User: The target is a condensation domain-containing protein from Granulicella mallensis, possibly just one domain of it: MQQSAEKSIWIGMAAVKPRPGSETLSGSVSGAFVNVLTWASDSFEFREKAKELMDYLALDLIGVEDEEPLSERQKTGDMEPDITQIALEMKDNLRSIRYTTFHTWTETNA

The starting binder is a nanobody, numbered sequentially rather than by an antibody scheme: QVQLQESGGGLVQAGGSLRLSCAASGNTSGTGYMGWYRQAPGKEREFVAAILSDGRTFYADSVKGRFTISRDNAKNTVYLQMNSLKPEDTAVYYCASYGFFYWGQGTQVTVSS

Predicted starting complex, target first:
């Protein structure tokens, strides 16, 4: 296997807020935390690709936390089934930028 | 290799206060995000509060002004100060970190009238 200084799959958590008209987060959702997965060579590229994804989804990216290569994350315990499936699919698409379940909060009208 | 342990739950009268702790142990290099969630019987788990590595905090509207999240990085511990408790705050409270790879086992908070 040839050593490469190129990209690997990275995972990190994005803090986001919906823009008006976002179809990804509905109702009175005030914000969310979500894992992002993308091929990247470092944290800077990860954050650039996370921003690109959120722009596409009509979400404002307000923070990124705990980004690292997925191989490091896998050492820490069980992964959610969504993450495992997404990573398998990404092996065949070096341009993909993926995400998992949103952990949302809403503004209440009460 | 990270474990989260909640503590500080209990029974308290409405209007009272509790302080929850979430202690992280093991390799804690990936615990920049720390969040609290709660689940009442028959309801979905809901967001309560979160703190980011840069100190920014976020709160569900139902707890704003009453709950305060804070952290002590030297102890790898996050706190949830809960004041002016109401019966509707009754739930199991969970902490979560590391992109939701780690969840604590939960601590029960019961607020009586």
């Amino acid at each position: 296997m040839q050593q490469s200084a190129e990209k690997s799959i990275w995972i990190g958590m994005a803090a986001v807020k919906p823009r008006p008209g976002s179809e990804t987060l509905s109702g009175s959702v005030s914000g969310a935390f979500v894992n992002v997965l993308t091929w990247a060579s470092d944290s800077f590229e990860f954050r650039e690709k996370a921003k690109e994804l959120m722009d596409y989804l009509a979400l404002d990216l307000i923070g990124v936390e705990d980004e690292e290569p997925l191989s490091e994350r896998q050492k820490t315990g069980d992964m959610e089934p969504d993450i495992t499936q997404i990573a398998l699919e990404m092996k065949d698409n070096l341009r993909s930028i993926r995400y998992t379940t949103f952990h949302t909060w809403t503004e209440t009208n009460a | 290799q990270v474990q989260l342990q909640e503590s500080g739950g209990g029974l308290v009268q409405a209007g009272g206060s509790l302080r929850l702790s979430c202690a992280a142990s093991g390799n804690t290099s990936g615990t920049g995000y720390m969040g609290w969630y709660r689940q009442a019987p028959g309801k979905e788990r809901e967001f309560v509060a979160a703190i980011l590595s840069d100190g920014r905090t976020f709160y569900a509207d139902s707890v704003k002004g009453r709950f305060t999240i804070s952290r002590d990085n030297a102890k790898n511990t996050v706190y949830l100060q809960m004041n002016s408790l109401k019966p509707e705050d009754t739930a199991v409270y969970y902490c979560a970190s590391y992109g939701f790879f780690y969840w604590g086992q939960g601590t029960q908070v019961t607020v009586s009238s």

Where does it sit?

Model: It covers target strands carrying M13, F33, N35, I62, E65, H103 and W105, the loop with D66 and E68, and a helix with R73 and T76. All structures and binding outcomes here are computed, not measured. Each mutant is compared with the reference, the best design so far.

User: What does L52->I + Y102->W do? Binder L52 in CDR2 rests on target E65, and Y102 in CDR3 packs and hydrogen-bonds with target T76.

Model: Predicted binding is essentially unchanged, so neither change is kept. I52 touches target F33 as well as E65, while W102 has no lasting contact. Both may be neutral, or they may cancel.

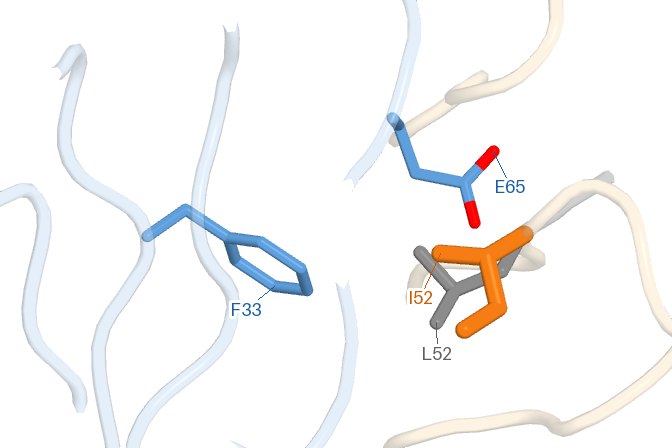
L52->I near target F33 and E65, with the old side chain gray, the new one orange and target residues blue. Only one of the repeated predictions is pictured each time, with dashes for its possible hydrogen bonds; a bond that most other predictions lack is treated as absent in the text.

User: And Y98->F? This CDR3 tyrosine hydrogen-bonds to target E68 and lies against E68, R73 and T76.

Model: It is a poorer predicted binder. F98 touches target D66 instead, and binder F100 loses target M13 and F33. The missing hydroxyl probably helps seat the loop.

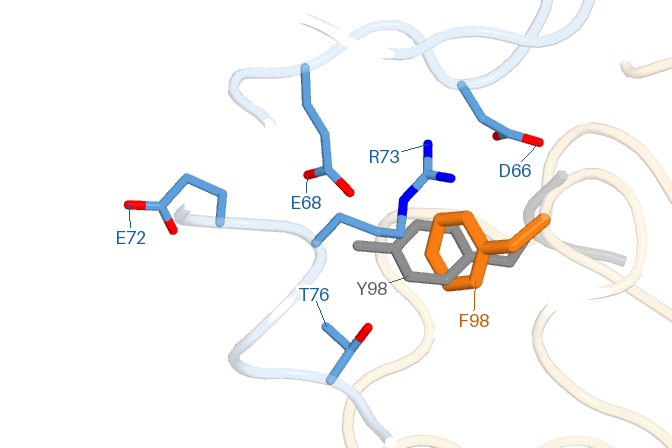
Y98->F with target D66, E68, R73 and T76.

User: What about G99->Y? The backbone of this CDR3 glycine hydrogen-bonds to target N35.

Model: Predicted binding is much weaker. Y99 meets target H103, but the N35 bond goes, and binder Y98 leaves target E68 and T76. Fitting in a ring seems to displace the loop.

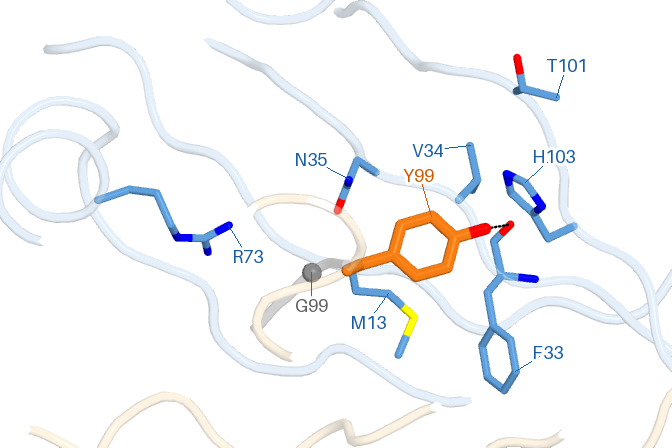
G99->Y with target M13, F33, N35 and H103.

User: And G99->H, a smaller ring at that contact with target N35?

Model: This mutant is a poorer predicted binder. H99 keeps the N35 bond, adds hydrogen bonds to target R73 and the D66 backbone, and packs against target I11, G12 and M13. These contacts don't explain the loss, though crowding might.

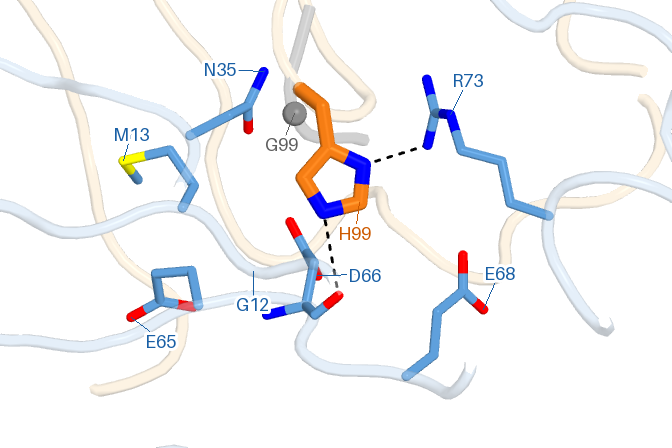
G99->H with target M13, N35, D66 and R73.

User: How does G99->W fare, replacing the same glycine?

Model: Much weaker binding is predicted. W99 lies on target F33 and H103 without the N35 bond, and binder F100 loses target M13. The indole may compete with its neighbor for that surface.

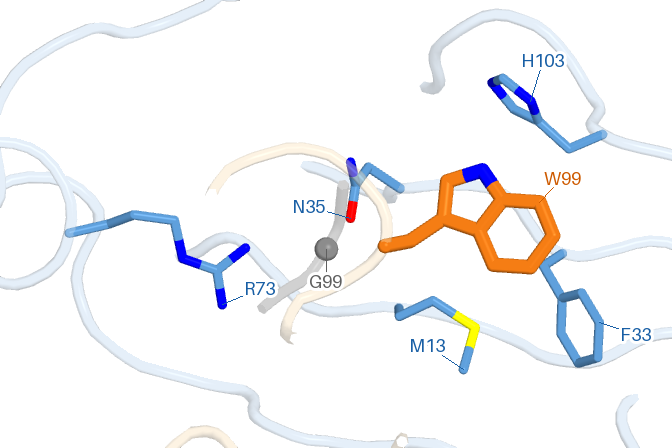
G99->W with target M13, F33, N35 and H103.

User: What about S53->R in CDR2? The serine hydrogen-bonds to target E65 through both backbone and side chain.

Model: Predicted binding is weaker. R53 only grazes target E65 and D66, and the hydrogen bonds vanish. Despite its complementary charge, arginine is probably too long to replace serine's close fit.

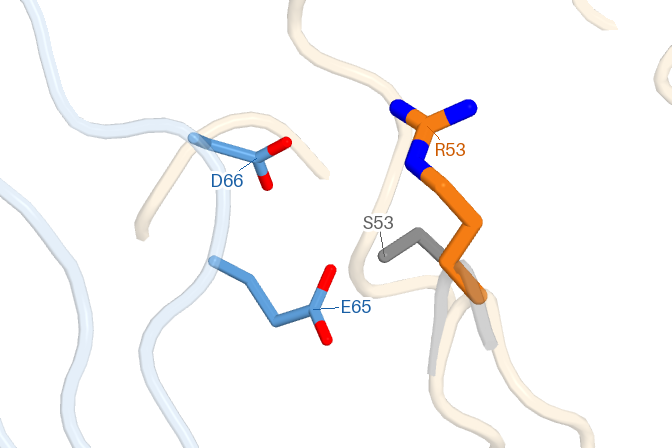
S53->R with target E65 and D66.

User: What happens with G99->S + F100->Y? In CDR3, G99 bonds to target N35, and F100 covers target M13, F33 and H103.

Model: The result is a far poorer predicted binder. S99 bonds to target D66 and R73, Y100 moves to target R73 and T76, and binder Y98 loses target E68. The loop apparently abandons the hydrophobic patch, though neither change can be blamed alone.

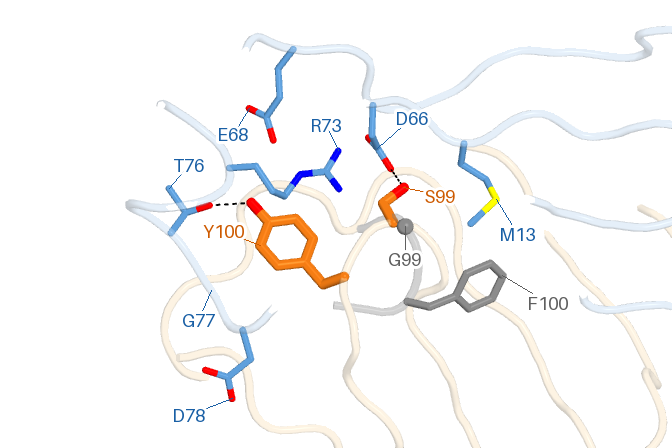
G99->S + F100->Y with target M13, D66, R73 and T76.

User: And Y33->K + Y98->F? Binder Y33 in CDR1 packs against target M13, F33 and E65, its backbone bonding to D66. Binder Y98 bonds to target E68.

Model: Predicted binding is far weaker, and the pose is too uncertain to assign contacts. Y98->F is already unfavorable alone, and losing the CDR1 ring plausibly compounds it.

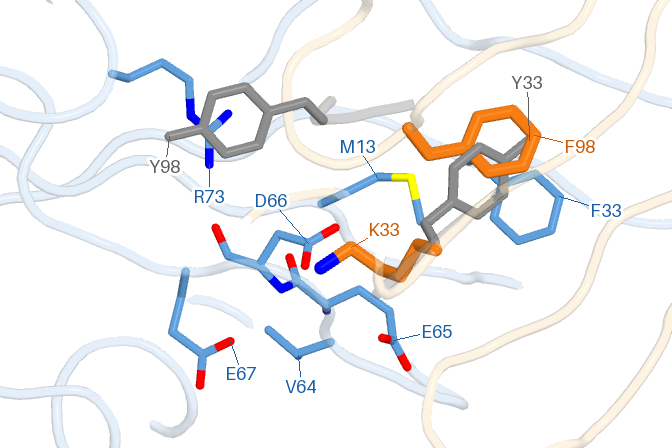
Y33->K + Y98->F laid onto the reference pose, with target M13, F33, E65 and D66.

User: What does F58->W do? This CDR2 ring sits against target F33, I62 and W105.

Model: It makes a poorer predicted binder. W58 touches the same residues, while framework Y37 loses target H103. The cause is unclear, but the larger ring finds no new partner.

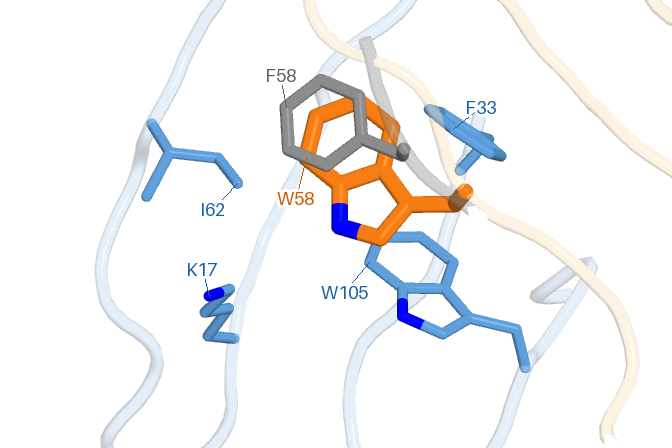
F58->W with target K17, F33, I62 and W105.

User: How about G32->I + F101->H? The backbone of G32 in CDR1 bonds to target D66, and F101 in CDR3 packs against target I11, R73, M79 and I83.

Model: Predicted binding stays about level, and the reference stands. I32 only brushes target D66, and the backbone bonds from binder positions 32 and 33 disappear. H101 keeps target R73 and M79 and hydrogen-bonds to T76 and E80, so a gain there may offset a CDR1 loss.

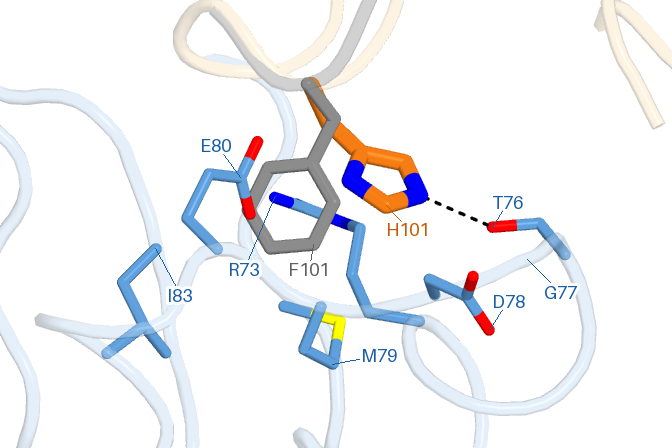
F101->H with target R73, T76, M79 and E80.

User: And Y33->W, changing the binder ring that lies on target M13, F33 and E65?

Model: This is a better predicted binder and becomes the reference. W33 keeps those partners, with its backbone bond now going to target E65 rather than D66. The broader indole probably covers the patch more fully. Binder Y37 loses target H103 here too, so that contact looks dispensable.

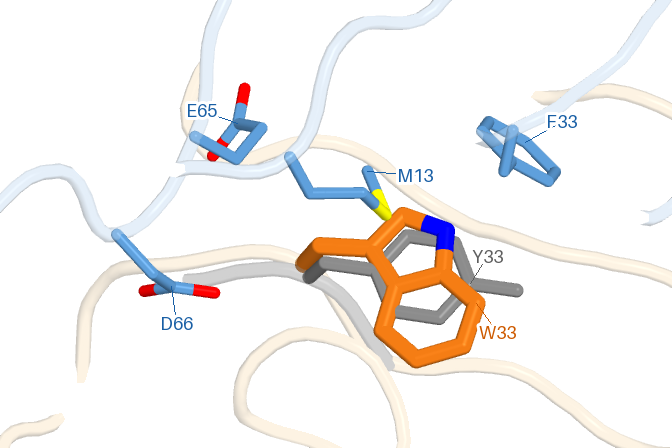
Y33->W with target M13, F33, E65 and D66.

User: What about S29->K + F101->Q? S29 in CDR1 has no consistent target contact, while F101 lies against target I11, R73, M79 and I83.

Model: Predicted binding is stronger, and both changes join W33 in the reference. K29 forms a salt bridge with target E68, and Q101 trades the ring's packing for a hydrogen bond to target T76. Both plausibly suit this polar edge of the site, but their shares can't be separated.

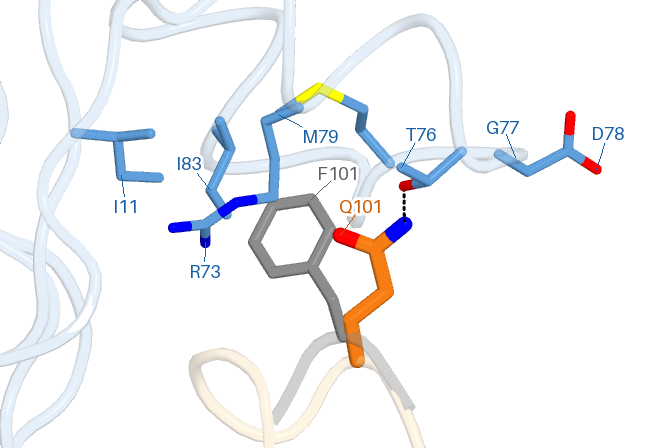
F101->Q with target R73, T76, M79 and I83.

User: How does F100->V fare, given that the binder's ring spans target M13, F33 and H103?

Model: It is a much poorer predicted binder. V100 reaches only H103, binder Y98 loses target E68, and Q101 loses its bond to target T76. Valine is hydrophobic but probably too short to fill the space and steady CDR3.

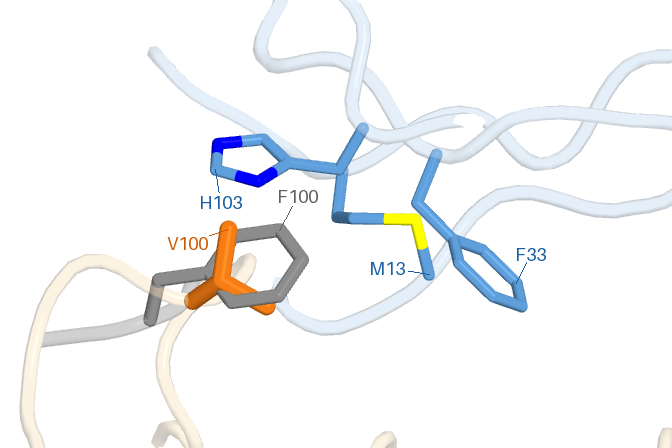
F100->V with target M13, F33 and H103.

User: And G32->T, at the glycine whose backbone bonds to target D66?

Model: Weaker binding is predicted. T32 merely skims target E65 and D66, and the backbone bonds from binder positions 32 and 33 go, as they do with isoleucine. A branched side chain likely hinders CDR1's close approach.

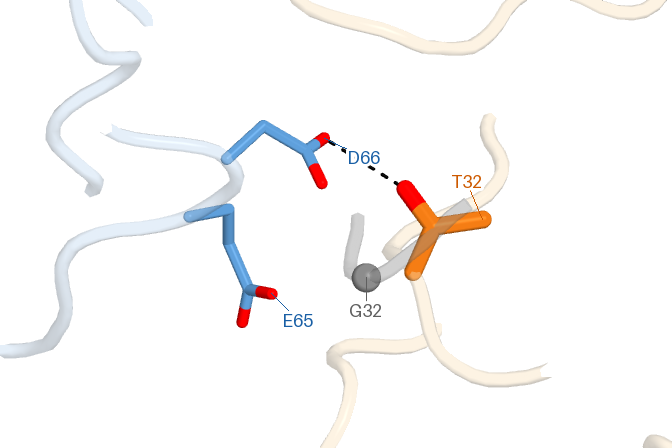
G32->T with target E65 and D66.

User: What does G99->F do to the current reference, where the glycine still bonds to target N35?

Model: Predicted binding is weaker. F99 packs against target M13, F33, V34, N35 and H103, but the backbone bond goes and binder F100 loses target F33. Taken together, the mutants here suggest that the loop sits best with no side chain at 99.

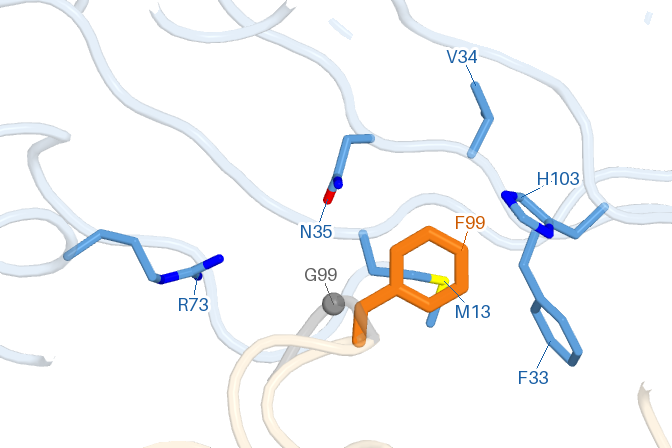
G99->F with target M13, F33, N35 and H103.

User: What about Y59->R? This CDR2 tyrosine has only a glancing contact with target W105.

Model: There is little difference in predicted binding, so the change isn't kept. R59 is just as marginal a contact, which probably explains the tolerance.

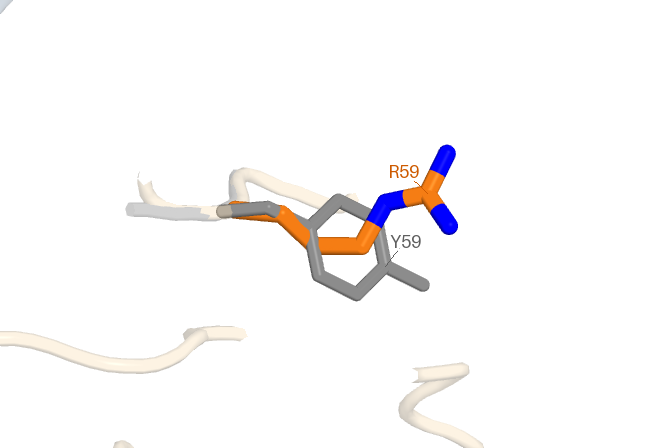
Y59->R, with no target residue near enough to draw.

User: And R56->I in CDR2? The arginine packs against target I62 and hydrogen-bonds to its backbone.

Model: The mutant is a better predicted binder and takes over as the reference. I56 keeps the packing without the hydrogen bond. Binder T31 gains a backbone bond to target D66, and binder F58 reaches target K17. A compact hydrophobic side chain probably suits I62 better than a flexible, charged one.

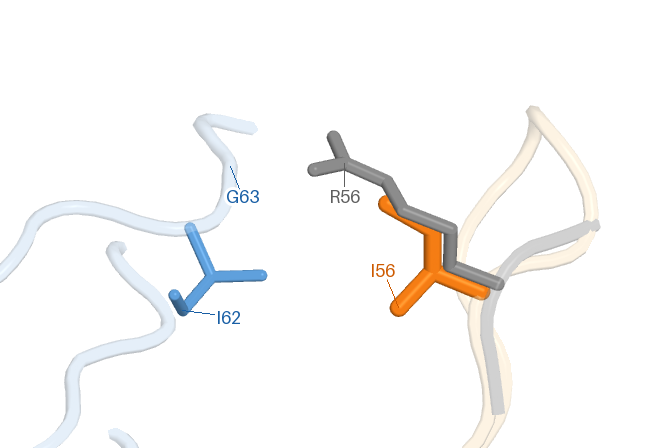
R56->I with target I62 and G63.

User: What happens with W33->R? The binder's indole covers target M13, F33 and E65, and its backbone bonds to D66.

Model: Predicted binding is far weaker. R33 touches the same patch, but the backbone bonds from binder positions 31 and 33 to target D66 are lost. The patch seems to need a broad aromatic face more than a countercharge for E65.

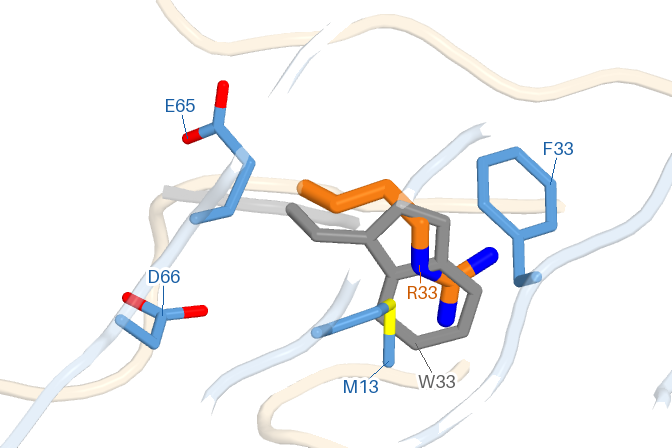
W33->R with target M13, F33, E65 and D66.

User: And Y98->R? The binder's tyrosine now hydrogen-bonds to target E68 and R73 and also rests on T76.

Model: Predicted binding is about the same, so tyrosine stays. R98 forms a salt bridge with target E68 and a hydrogen bond to T76, but sits near the like charge of target R73, which may cancel the benefit. Unlike phenylalanine, it retains a polar link to E68.

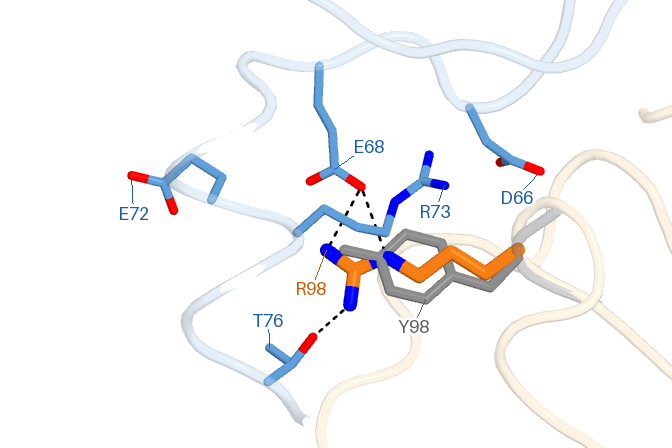
Y98->R with target E68, R73 and T76.

User: Which design is best overall?

Model: The one carrying S29->K + Y33->W + R56->I + F101->Q. It is a far better predicted binder than the start, with a confidently modelled interface in which binder K29 pairs with both target E68 and E72.

Its sequence is: QVQLQESGGGLVQAGGSLRLSCAASGNTKGTGWMGWYRQAPGKEREFVAAILSDGITFYADSVKGRFTISRDNAKNTVYLQMNSLKPEDTAVYYCASYGFQYWGQGTQVTVSS

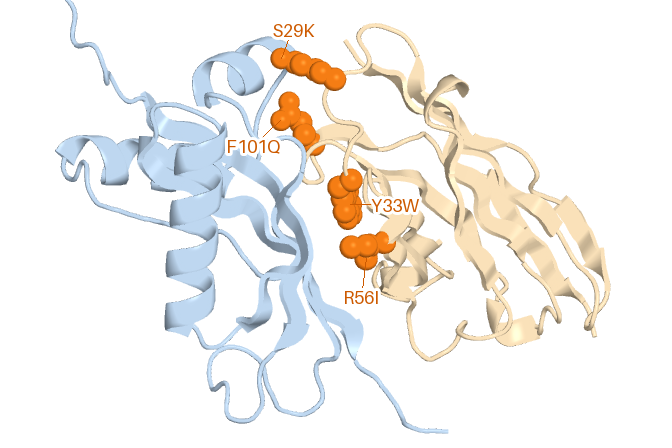
The final complex, with the target pale blue, the binder pale orange and the changed side chains as orange spheres.

User: So what does this target want from a binder?

Model: The predictions favor aromatic cover over target M13, F33 and H103, from tryptophan at binder position 33 and phenylalanine at 100. Toward target I62 and W105, they favor phenylalanine at 58 and a compact hydrophobic residue such as isoleucine at 56.

Close approaches do best with small binder residues: glycine at 32 by target D66, glycine at 99 by target N35, and serine at 53 by target E65. On the polar edge, binder position 98 wants a side chain that can bond to target E68, and lysine at 29 with glutamine at 101 is favored as a pair.

The predictions argue against adding bulk at binder positions 32, 53, 58 or 99, shrinking 100, or removing the hydroxyl at 98. They also disfavor arginine at 33 or 53, even with acidic target residues nearby.